Side-chain requirements of a minibinder for an SCP domain-containing protein

An exposed protein surface poses a chemical problem, because its polar groups are already well served by water and a binder must repay the cost of displacing that solvent. The site considered here, on an SCP domain-containing protein, mixes aromatic side chains with serines, charged groups and accessible strand backbone, and each asks for a different kind of partner.

The target sequence is: MTSRFSACVLAVLHFCCSSDSYEPPTLPDVGDPKFIEECVRTHNRFRSEVNPAASNMLYMSWDPDLATTAKAWAKKCLFKHNTYLKEPGQAHPKFTSVGENLWTGSISIFTVQGAITSWHDEVNAYNYATSNCRGACGHYTQIVWATSYKVGCAVHFCPSVAYSSITNAAHFICNYGPA

The starting design, a 63-residue minibinder, is: MTIEERIRLLLEGKSDEEVREELVERRRRVLSFQATEEDFEENMAVINYAKRRGIRLAEVLEG

Predicted starting complex, target first:
């Protein structure tokens, strides 16, 4: 079939019925190099922008085991932190402390940079000199935690996400080691 | 008394903004590693109450 949907073909000779294939928007796999690069680059950009600068900020690199953990949990489509993070050895073969950030929203507005930026924007409530935060800052502090040096992310399409009102969702999870 | 009934009584007479504040607080509870099954059930009860009342819900949730 060409790119157009079959219904159009009723009147035309071409197989242009597949214009859109009506595939759901394709979300990247955990092995997709562009997805991996975007996750890593965006995290390291924010880590480099910490003010005042942190001389002990480790470069954050990809960890396939963390990404596998993120994907397995994302597939459950729950607005809930991964319960296996509390179980020694269950979230990662080496890290006993694994962090997690969740982002759930319409697949139509999902981008890797957008989700990570949304987590990072908690910096506006964080006071670095006092280590205090006006409101929630756990997403920001996980991104810029100087000794967390591994990240793995996944995104999954969820028709609905339990414990929420969100439907047709990109359910995006990053796990971090050590937390 | 059912969880739905307790939540309705809690929110009865509150403004839309006060209901939104409760949604935020309930979300905080379910994101805790100390969260119980009751926390999840109460969170859904608040969500359903807000929906029935026509209150606009968040389009993005973060945890």
């Amino acid at each position: 079939m060409t790119s157009r949907f079959s219904a159009c073909v009723l009147a035309v000779l071409h197989f242009c019925c597949s214009s859109d294939s009506y595939e759901p928007p394709t979300l990247p796999d955990v092995g997709d190099p562009k997805f991996i690069e975007e996750c890593v680059r965006t995290h390291n950009r924010f880590r480099s922008e910490v003010n005042p600068a942190a001389s002990n900020m480790l470069y954050m690199s990809w960890d396939p085991d963390l990404a596998t953990t993120a994907k397995a949990w994302a597939k459950k489509c729950l607005f809930k932190h991964n319960t296996y993070l509390k179980e020694p050895g269950q979230a990662h073969p080496k890290f006993t402390s694994v962090g997690e950030n969740l982002w759930t929203g319409s697949i139509s507005i999902f981008t890797v940079q957008g989700a990570i930026t949304s987590w990072h924007d908690e910096v506006n409530a964080y006071n670095y000199a006092t280590s205090n935060c006006r409101g929630a800052c756990g997403h920001y502090t996980q991104i810029v935690w100087a000794t967390s040096y591994k990240v793995g992310c996944a995104v999954h399409f969820c028709p609905s996400v339990a414990y929420s009102s969100i439907t047709n969702a990109a359910h995006f999870i990053c796990n971090y080691g050590p937390a | 008394m059912t969880i739905e009934e307790r939540i309705r009584l809690l929110l009865e007479g509150k403004s839309d903004e006060e209901v939104r504040e409760e949604l935020v607080e309930r979300r905080r509870r379910v994101l805790s590693f100390q969260a119980t099954e009751e926390d999840f059930e109460e969170n859904m009860a608040v969500i359903n109450y807000a929906k029935r009342r026509g209150i606009r819900l968040a389009e993005v949730l973060e945890g």

All structures and changes in binding described here come from computation, not from measurement. In the starting model, binder residues 61 to 63 form a short strand that hydrogen-bonds to the backbone of target Leu102 and Thr104. The binder's second helix lies against target Phe79 and His81, and its third helix meets the target loop around Tyr163. Each step makes one mutation in the parent, meaning the best design so far.

The first step changes binder leucine 61 to tyrosine. The leucine rests against target Phe79, Ser164 and Ile166 while its backbone pairs with Thr104. The prediction is that this mutation may make the binder more potent than its parent, and the variant becomes the new parent. Tyr61 keeps those interactions and also reaches target Ser165, hydrogen-bonding to both its side chain and its backbone. Binder Ile47, Lys51 and Leu57 come into contact with Ser165 as well. Tyrosine probably suits this spot because its ring preserves the nonpolar packing while its hydroxyl can engage the polar loop.

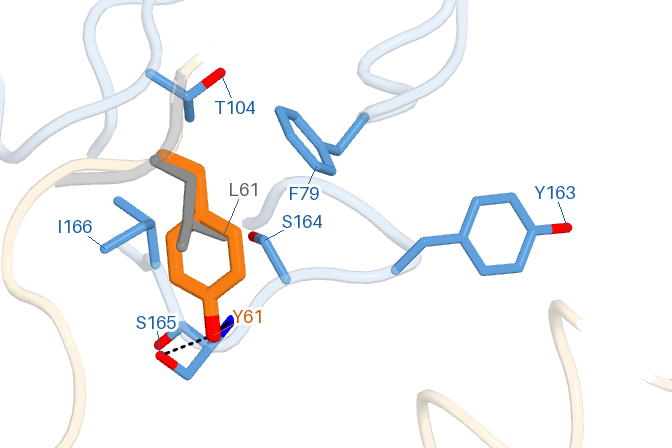
Leucine 61 to tyrosine near target Phe79, Thr104 and Tyr163 to Ile166, with the old side chain in gray, the new one in orange and target residues in blue. Dashes in these pictures mark polar contacts in a single prediction; the description keeps to bonds found in a majority of the models.

The next step changes glycine 63, the binder's C-terminal residue, to glutamine. The glycine backbone hydrogen-bonds to target Leu102 and His139. The model suggests that affinity falls far below that of the parent. Gln63 makes neither bond and only grazes target Ser118, while binder Glu62 loses its packing against Ser118 and Trp119, and Lys51 leaves Ser165. A long side chain apparently cannot be housed here without dislodging the end of the strand.

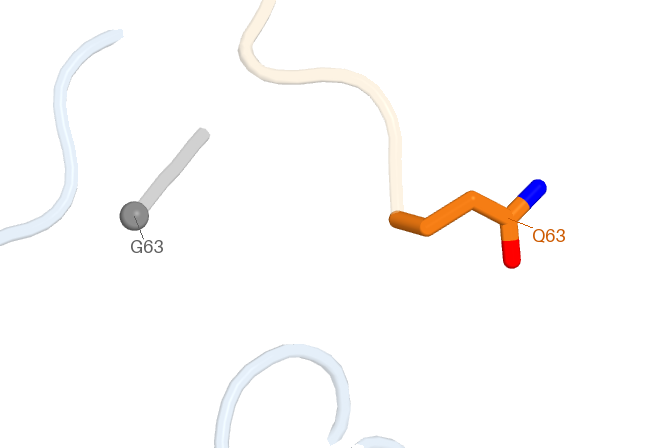
Glycine 63 to glutamine, with the old binder laid onto the new pose and no target residue near enough to be drawn.

In the binder's third helix, methionine 44, which leans on target Tyr163, is changed to histidine. Applied to the parent, this mutation is predicted to disfavor binding. His44 finds no lasting contact with the target, and the contacts of binder Ile47 with Ser165 and of Glu62 with Ser118 disappear. A rigid ring may be harder to fit beside the target loop than a flexible methionine.

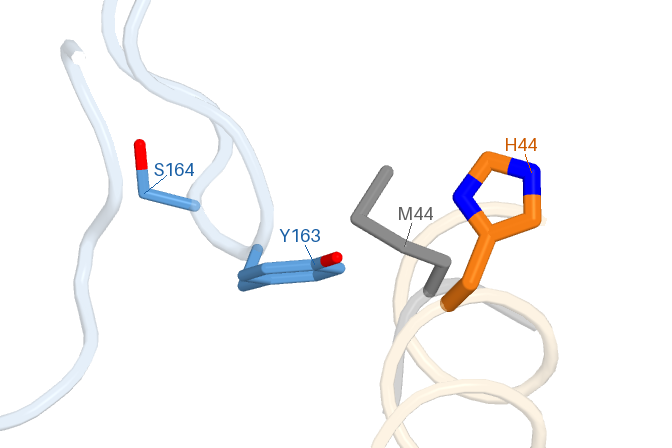
Methionine 44 to histidine, shown with target Tyr163 and Ser164.

Further along that helix, lysine 51, which touches target Ser165, is changed to glutamine. The variant carries a large predicted loss of affinity. The model cannot place it on the target with confidence, so there are no new contacts to interpret. The positive charge or the longer reach of lysine could matter, but one contact with a serine hardly explains so large an effect.

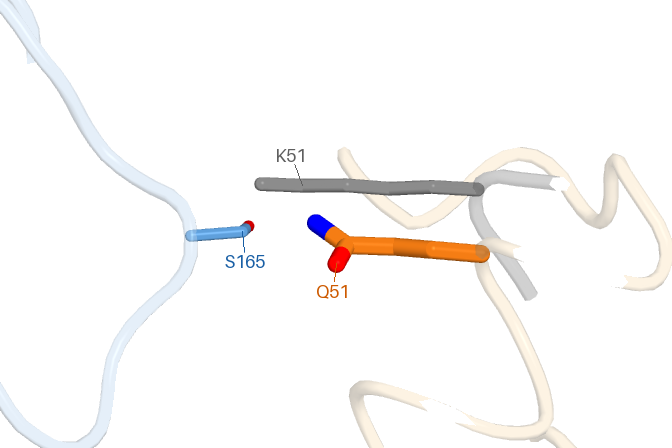
Lysine 51 to glutamine, shown with target Ser165.

Binder glycine 63, with its backbone bonds to target Leu102 and His139, is next changed to alanine. With this mutation, the parent is expected to remain the better binder by a wide margin. Yet Ala63 retains both bonds and adds contacts with target Phe79, His81 and Leu102. Elsewhere, binder Val30 loses touch with Phe79, and Glu62 moves away from the like charge of target Glu122. These contacts do not readily account for the loss. Taken with the glutamine result, it suggests that the position needs either the minimal size of glycine or its freedom of backbone conformation.

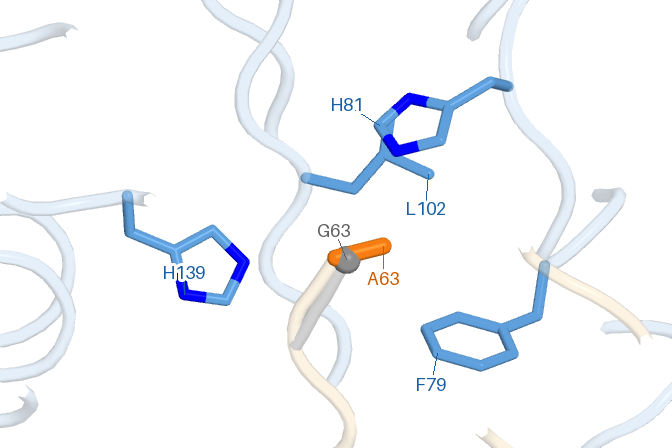
Glycine 63 to alanine, shown with target Phe79, His81, Leu102 and His139.

The following step changes phenylalanine 40 to methionine in the binder's third helix, where the ring lies against target Lys80 and Tyr163. In the model, this may leave the binder about as potent as the parent, which is retained. Met40 touches the same residues. A sizeable nonpolar side chain seems sufficient to cover the tyrosine ring and the hydrocarbon portion of the lysine, whether or not it is aromatic.

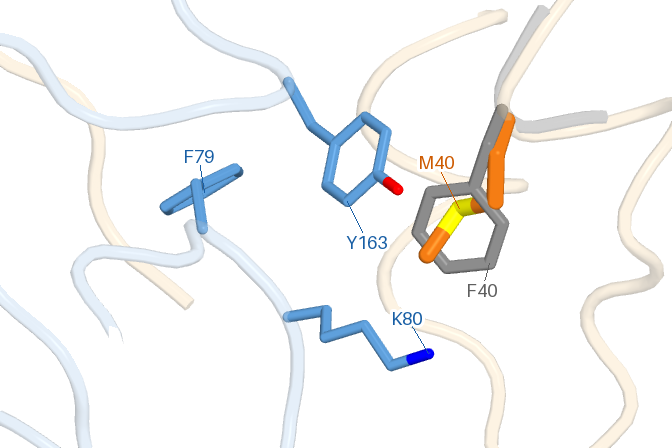
Phenylalanine 40 to methionine, shown with target Phe79, Lys80 and Tyr163.

Binder methionine 44, the neighbor of target Tyr163, is then changed to tyrosine. The calculation puts affinity much lower than before. Tyr44 does contact Tyr163 and even hydrogen-bonds to its backbone, but binder Ile47 and Lys51 both part from Ser165. As with histidine, a bulky ring may disturb how the helix sits against the loop, at a cost that the added hydrogen bond does not recover.

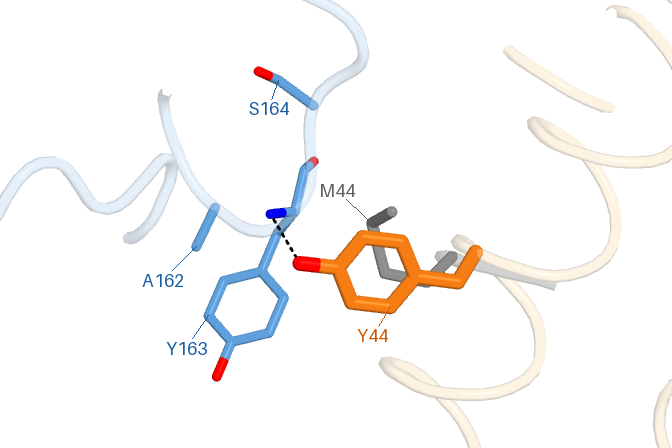
Methionine 44 to tyrosine, shown with target Ala162, Tyr163 and Ser164.

In the loop after the binder's second helix, phenylalanine 33 is changed to methionine. In the parent, its ring rests against target Lys86. The mutation is predicted to be roughly neutral for binding and is not carried forward. Met33 stays against Lys86 and forms a backbone hydrogen bond to it, while binder Ile47 loses its contact with Ser165. Either nonpolar side chain can presumably lie along the lysine.

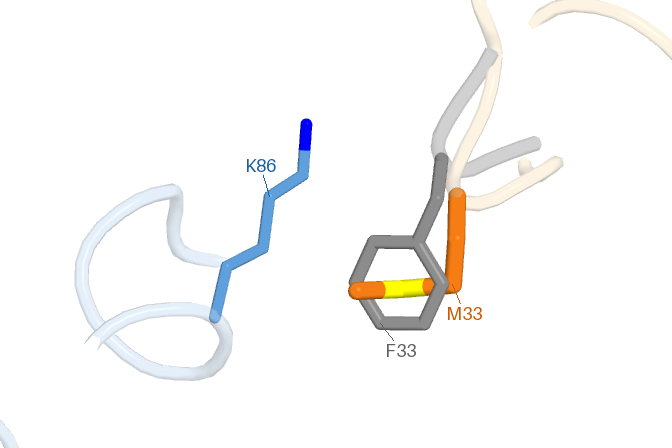
Phenylalanine 33 to methionine, shown with target Lys86.

Next, binder phenylalanine 40, which spans target Lys80 and Tyr163, is changed to glutamine. The computed result is a large loss of affinity. Gln40 touches Tyr163 and hydrogen-bonds to it but gives up Lys80, and binder Ile47 and Lys51 separate from Ser165. Glutamine is similar in length to the tolerated methionine, so the likely difficulty is polarity, since an amide is costly to remove from water and makes a poor cover for nonpolar surface.

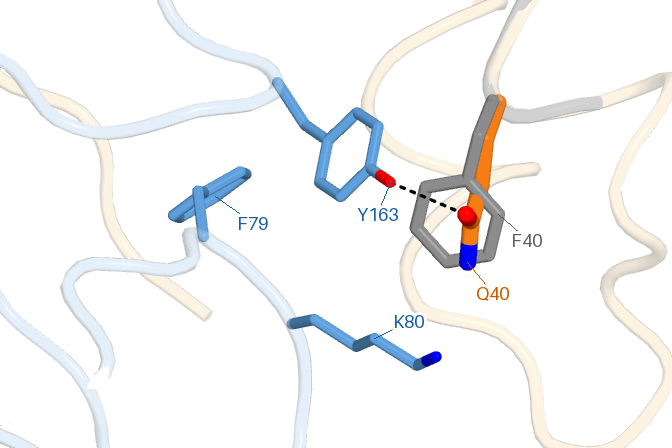
Phenylalanine 40 to glutamine, shown with target Phe79, Lys80 and Tyr163.

On the binder's strand, tyrosine 61 is changed to lysine. The tyrosine sits among target Phe79, Ser164, Ser165 and Ile166, with hydrogen bonds to Ser165 and Thr104. If this mutation is made, the parent is expected to be much the stronger binder. No reliable bound arrangement emerges for the variant. A plausible reason is that lysine removes the ring and introduces a charge where Phe79 and Ile166 offer nothing to compensate it.

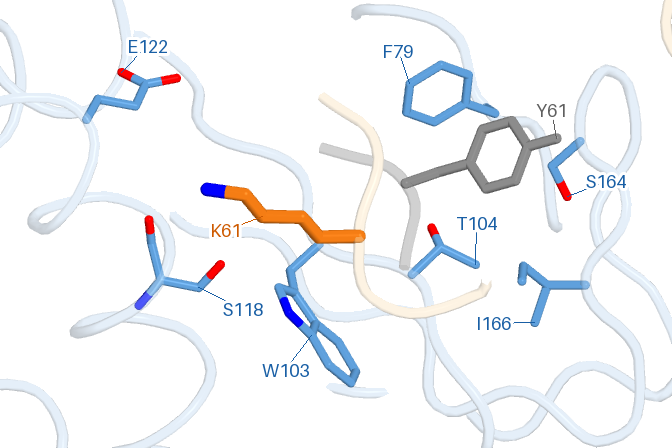
Tyrosine 61 to lysine, with the variant laid onto the earlier design's pose near target Phe79, Trp103, Thr104, Ser164 and Ile166.

Another step changes binder phenylalanine 40 to tyrosine, adding a hydroxyl to the ring that meets target Lys80 and Tyr163. The model indicates that this may render the binder less potent than the parent. Tyr40 has the same partners and gains no hydrogen bond to the target, so the contacts alone do not explain the decline. An unsatisfied hydroxyl would fit the pattern at this position, where methionine is tolerated and glutamine is not.

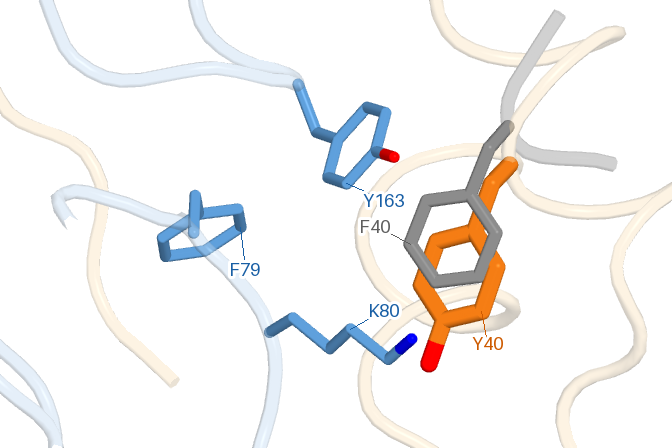
Phenylalanine 40 to tyrosine, shown with target Phe79, Lys80 and Tyr163.

Binder tyrosine 61, which reaches from target Phe79 and Ile166 to Ser165, is now changed to asparagine. The model leaves affinity far lower than in the parent. Asn61 keeps the backbone pairing with Thr104, still touches Phe79 and Ile166, and hydrogen-bonds to Ser164. However, it no longer reaches Ser165, and binder Val30 loses contact with Phe79. Hydrogen bonding alone appears insufficient here, as the short amide supplies neither the reach nor the nonpolar surface of tyrosine.

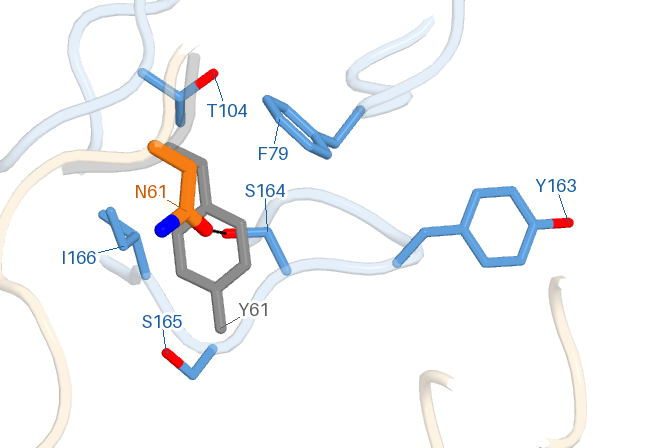
Tyrosine 61 to asparagine, shown with target Phe79, Thr104 and Tyr163 to Ile166.

In the loop leading into the binder's strand, leucine 57, which lies against target Ser165, is changed to serine. In the parent's background, this is computed to disfavor binding. Ser57 only brushes Ser165, and binder Lys51 loses its contact with the same residue. The bulk of leucine probably helps to enclose this part of the target loop.

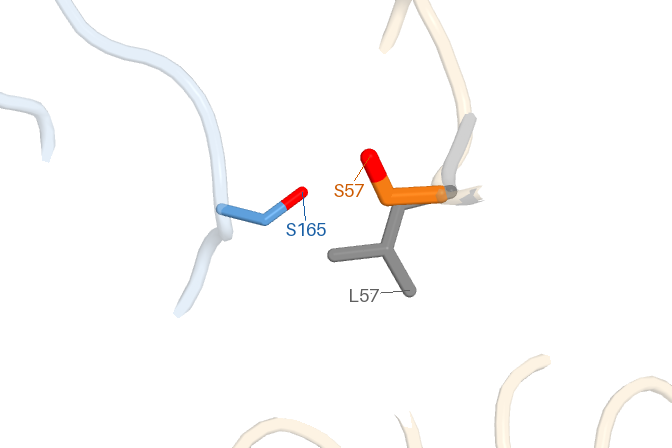
Leucine 57 to serine, shown with target Ser165.

Binder lysine 51, also in contact with target Ser165, is then changed to serine. This variant shows a steep predicted drop in affinity and, like the glutamine variant, yields no trustworthy placement on the target. Both replacements remove a positive charge and shorten the side chain, so either property may be needed, possibly within the binder's own fold.

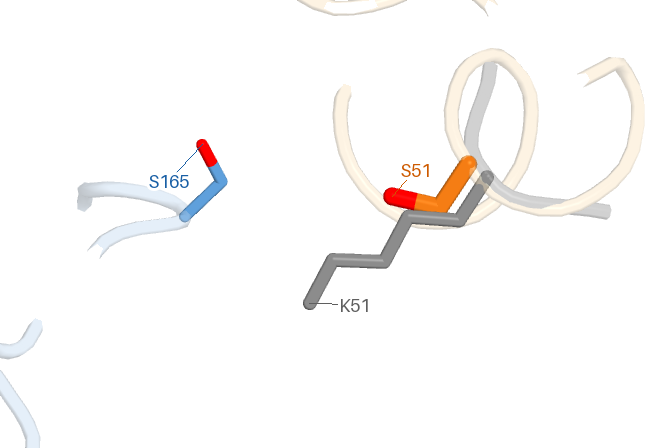
Lysine 51 to serine, with the variant laid onto the earlier design's pose beside target Ser165.

The next mutation changes binder methionine 44, which rests on target Tyr163, to serine. With it, the variant is expected to outperform the parent, and it becomes the new parent. Ser44 scarcely reaches Tyr163, and binder Ile47 and Lys51 lose their contacts with Ser165, so no added contact explains the gain. Since histidine and tyrosine both fare worse than methionine, a small side chain may simply relieve crowding. The Ser165 contacts also vanish with Tyr44, which makes their loss a poor guide to the outcome.

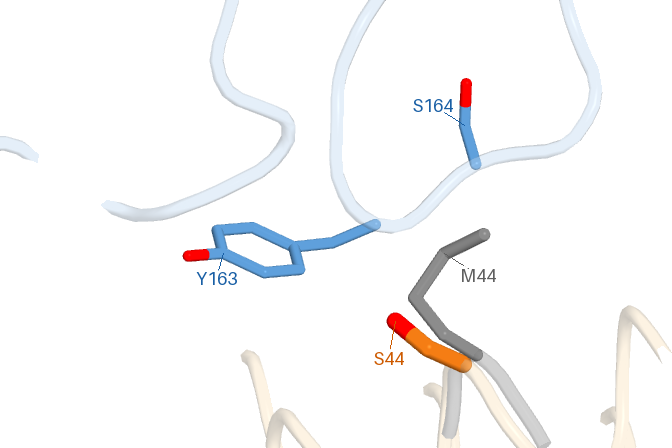
Methionine 44 to serine, shown with target Tyr163 and Ser164.

In the binder's second helix, arginine 28, which has no persistent contact with the target, is changed to glutamate. According to the model, the binder may be about equally potent, and the parent is kept. Glu28 likewise stays clear of the target, although binder Ile47 regains contact with Ser165. The position probably lies too far outside the interface for a charge reversal to matter.

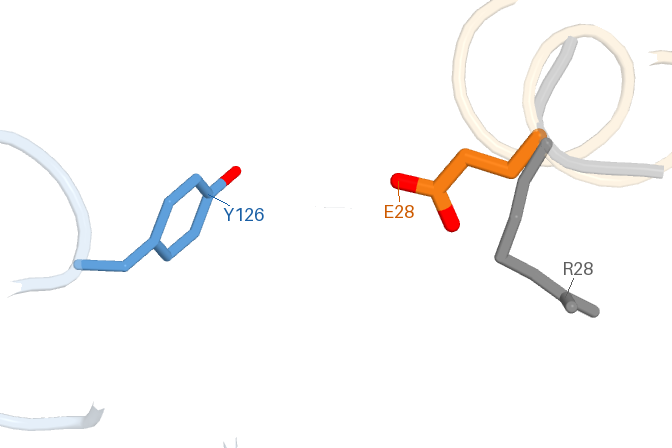
Arginine 28 to glutamate, shown with target Tyr126.

The best design overall combines leucine 61 to tyrosine with methionine 44 to serine. It is predicted to bind far better than the starting design, and its interface is modelled with confidence.

Its sequence is: MTIEERIRLLLEGKSDEEVREELVERRRRVLSFQATEEDFEENSAVINYAKRRGIRLAEVYEG

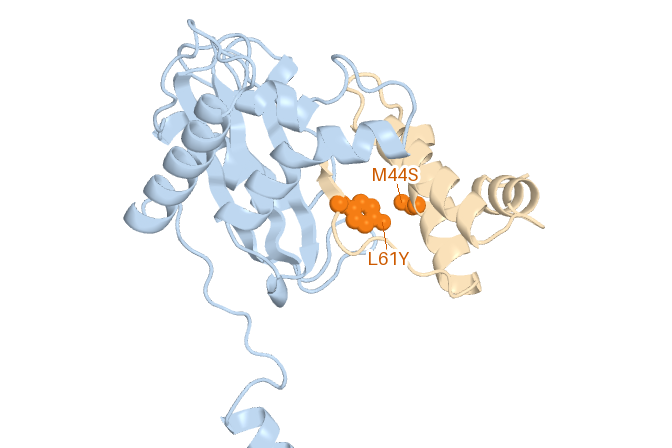
The final complex, with the target in pale blue, the binder in pale orange and the side chains that differ from the start as orange spheres.

For this target, the predictions favor a short binder strand paired with the backbone of target Leu102 and Thr104. Binder position 61 does best with tyrosine, which covers target Phe79 and Ile166 and hydrogen-bonds to Ser165, whereas lysine and asparagine are strongly disfavored. Position 63 calls for glycine, since even a methyl group is costly. Against target Lys80 and Tyr163, position 40 needs a large nonpolar side chain such as phenylalanine or methionine, without an amide or hydroxyl. Position 44 does best with a small serine and poorly with rings. Leu57 is worth keeping beside target Ser165, and so is Lys51, although its role remains unexplained.

Binder position 33 accepts methionine as well as phenylalanine, and position 28 tolerates either charge. Binder Arg27, Leu31, Asn43, Ile47, Val60 and Glu62 also contribute contacts, but their preferences are untested. Above all, the predictions advise against trading nonpolar packing or a comfortable fit for an extra hydrogen bond.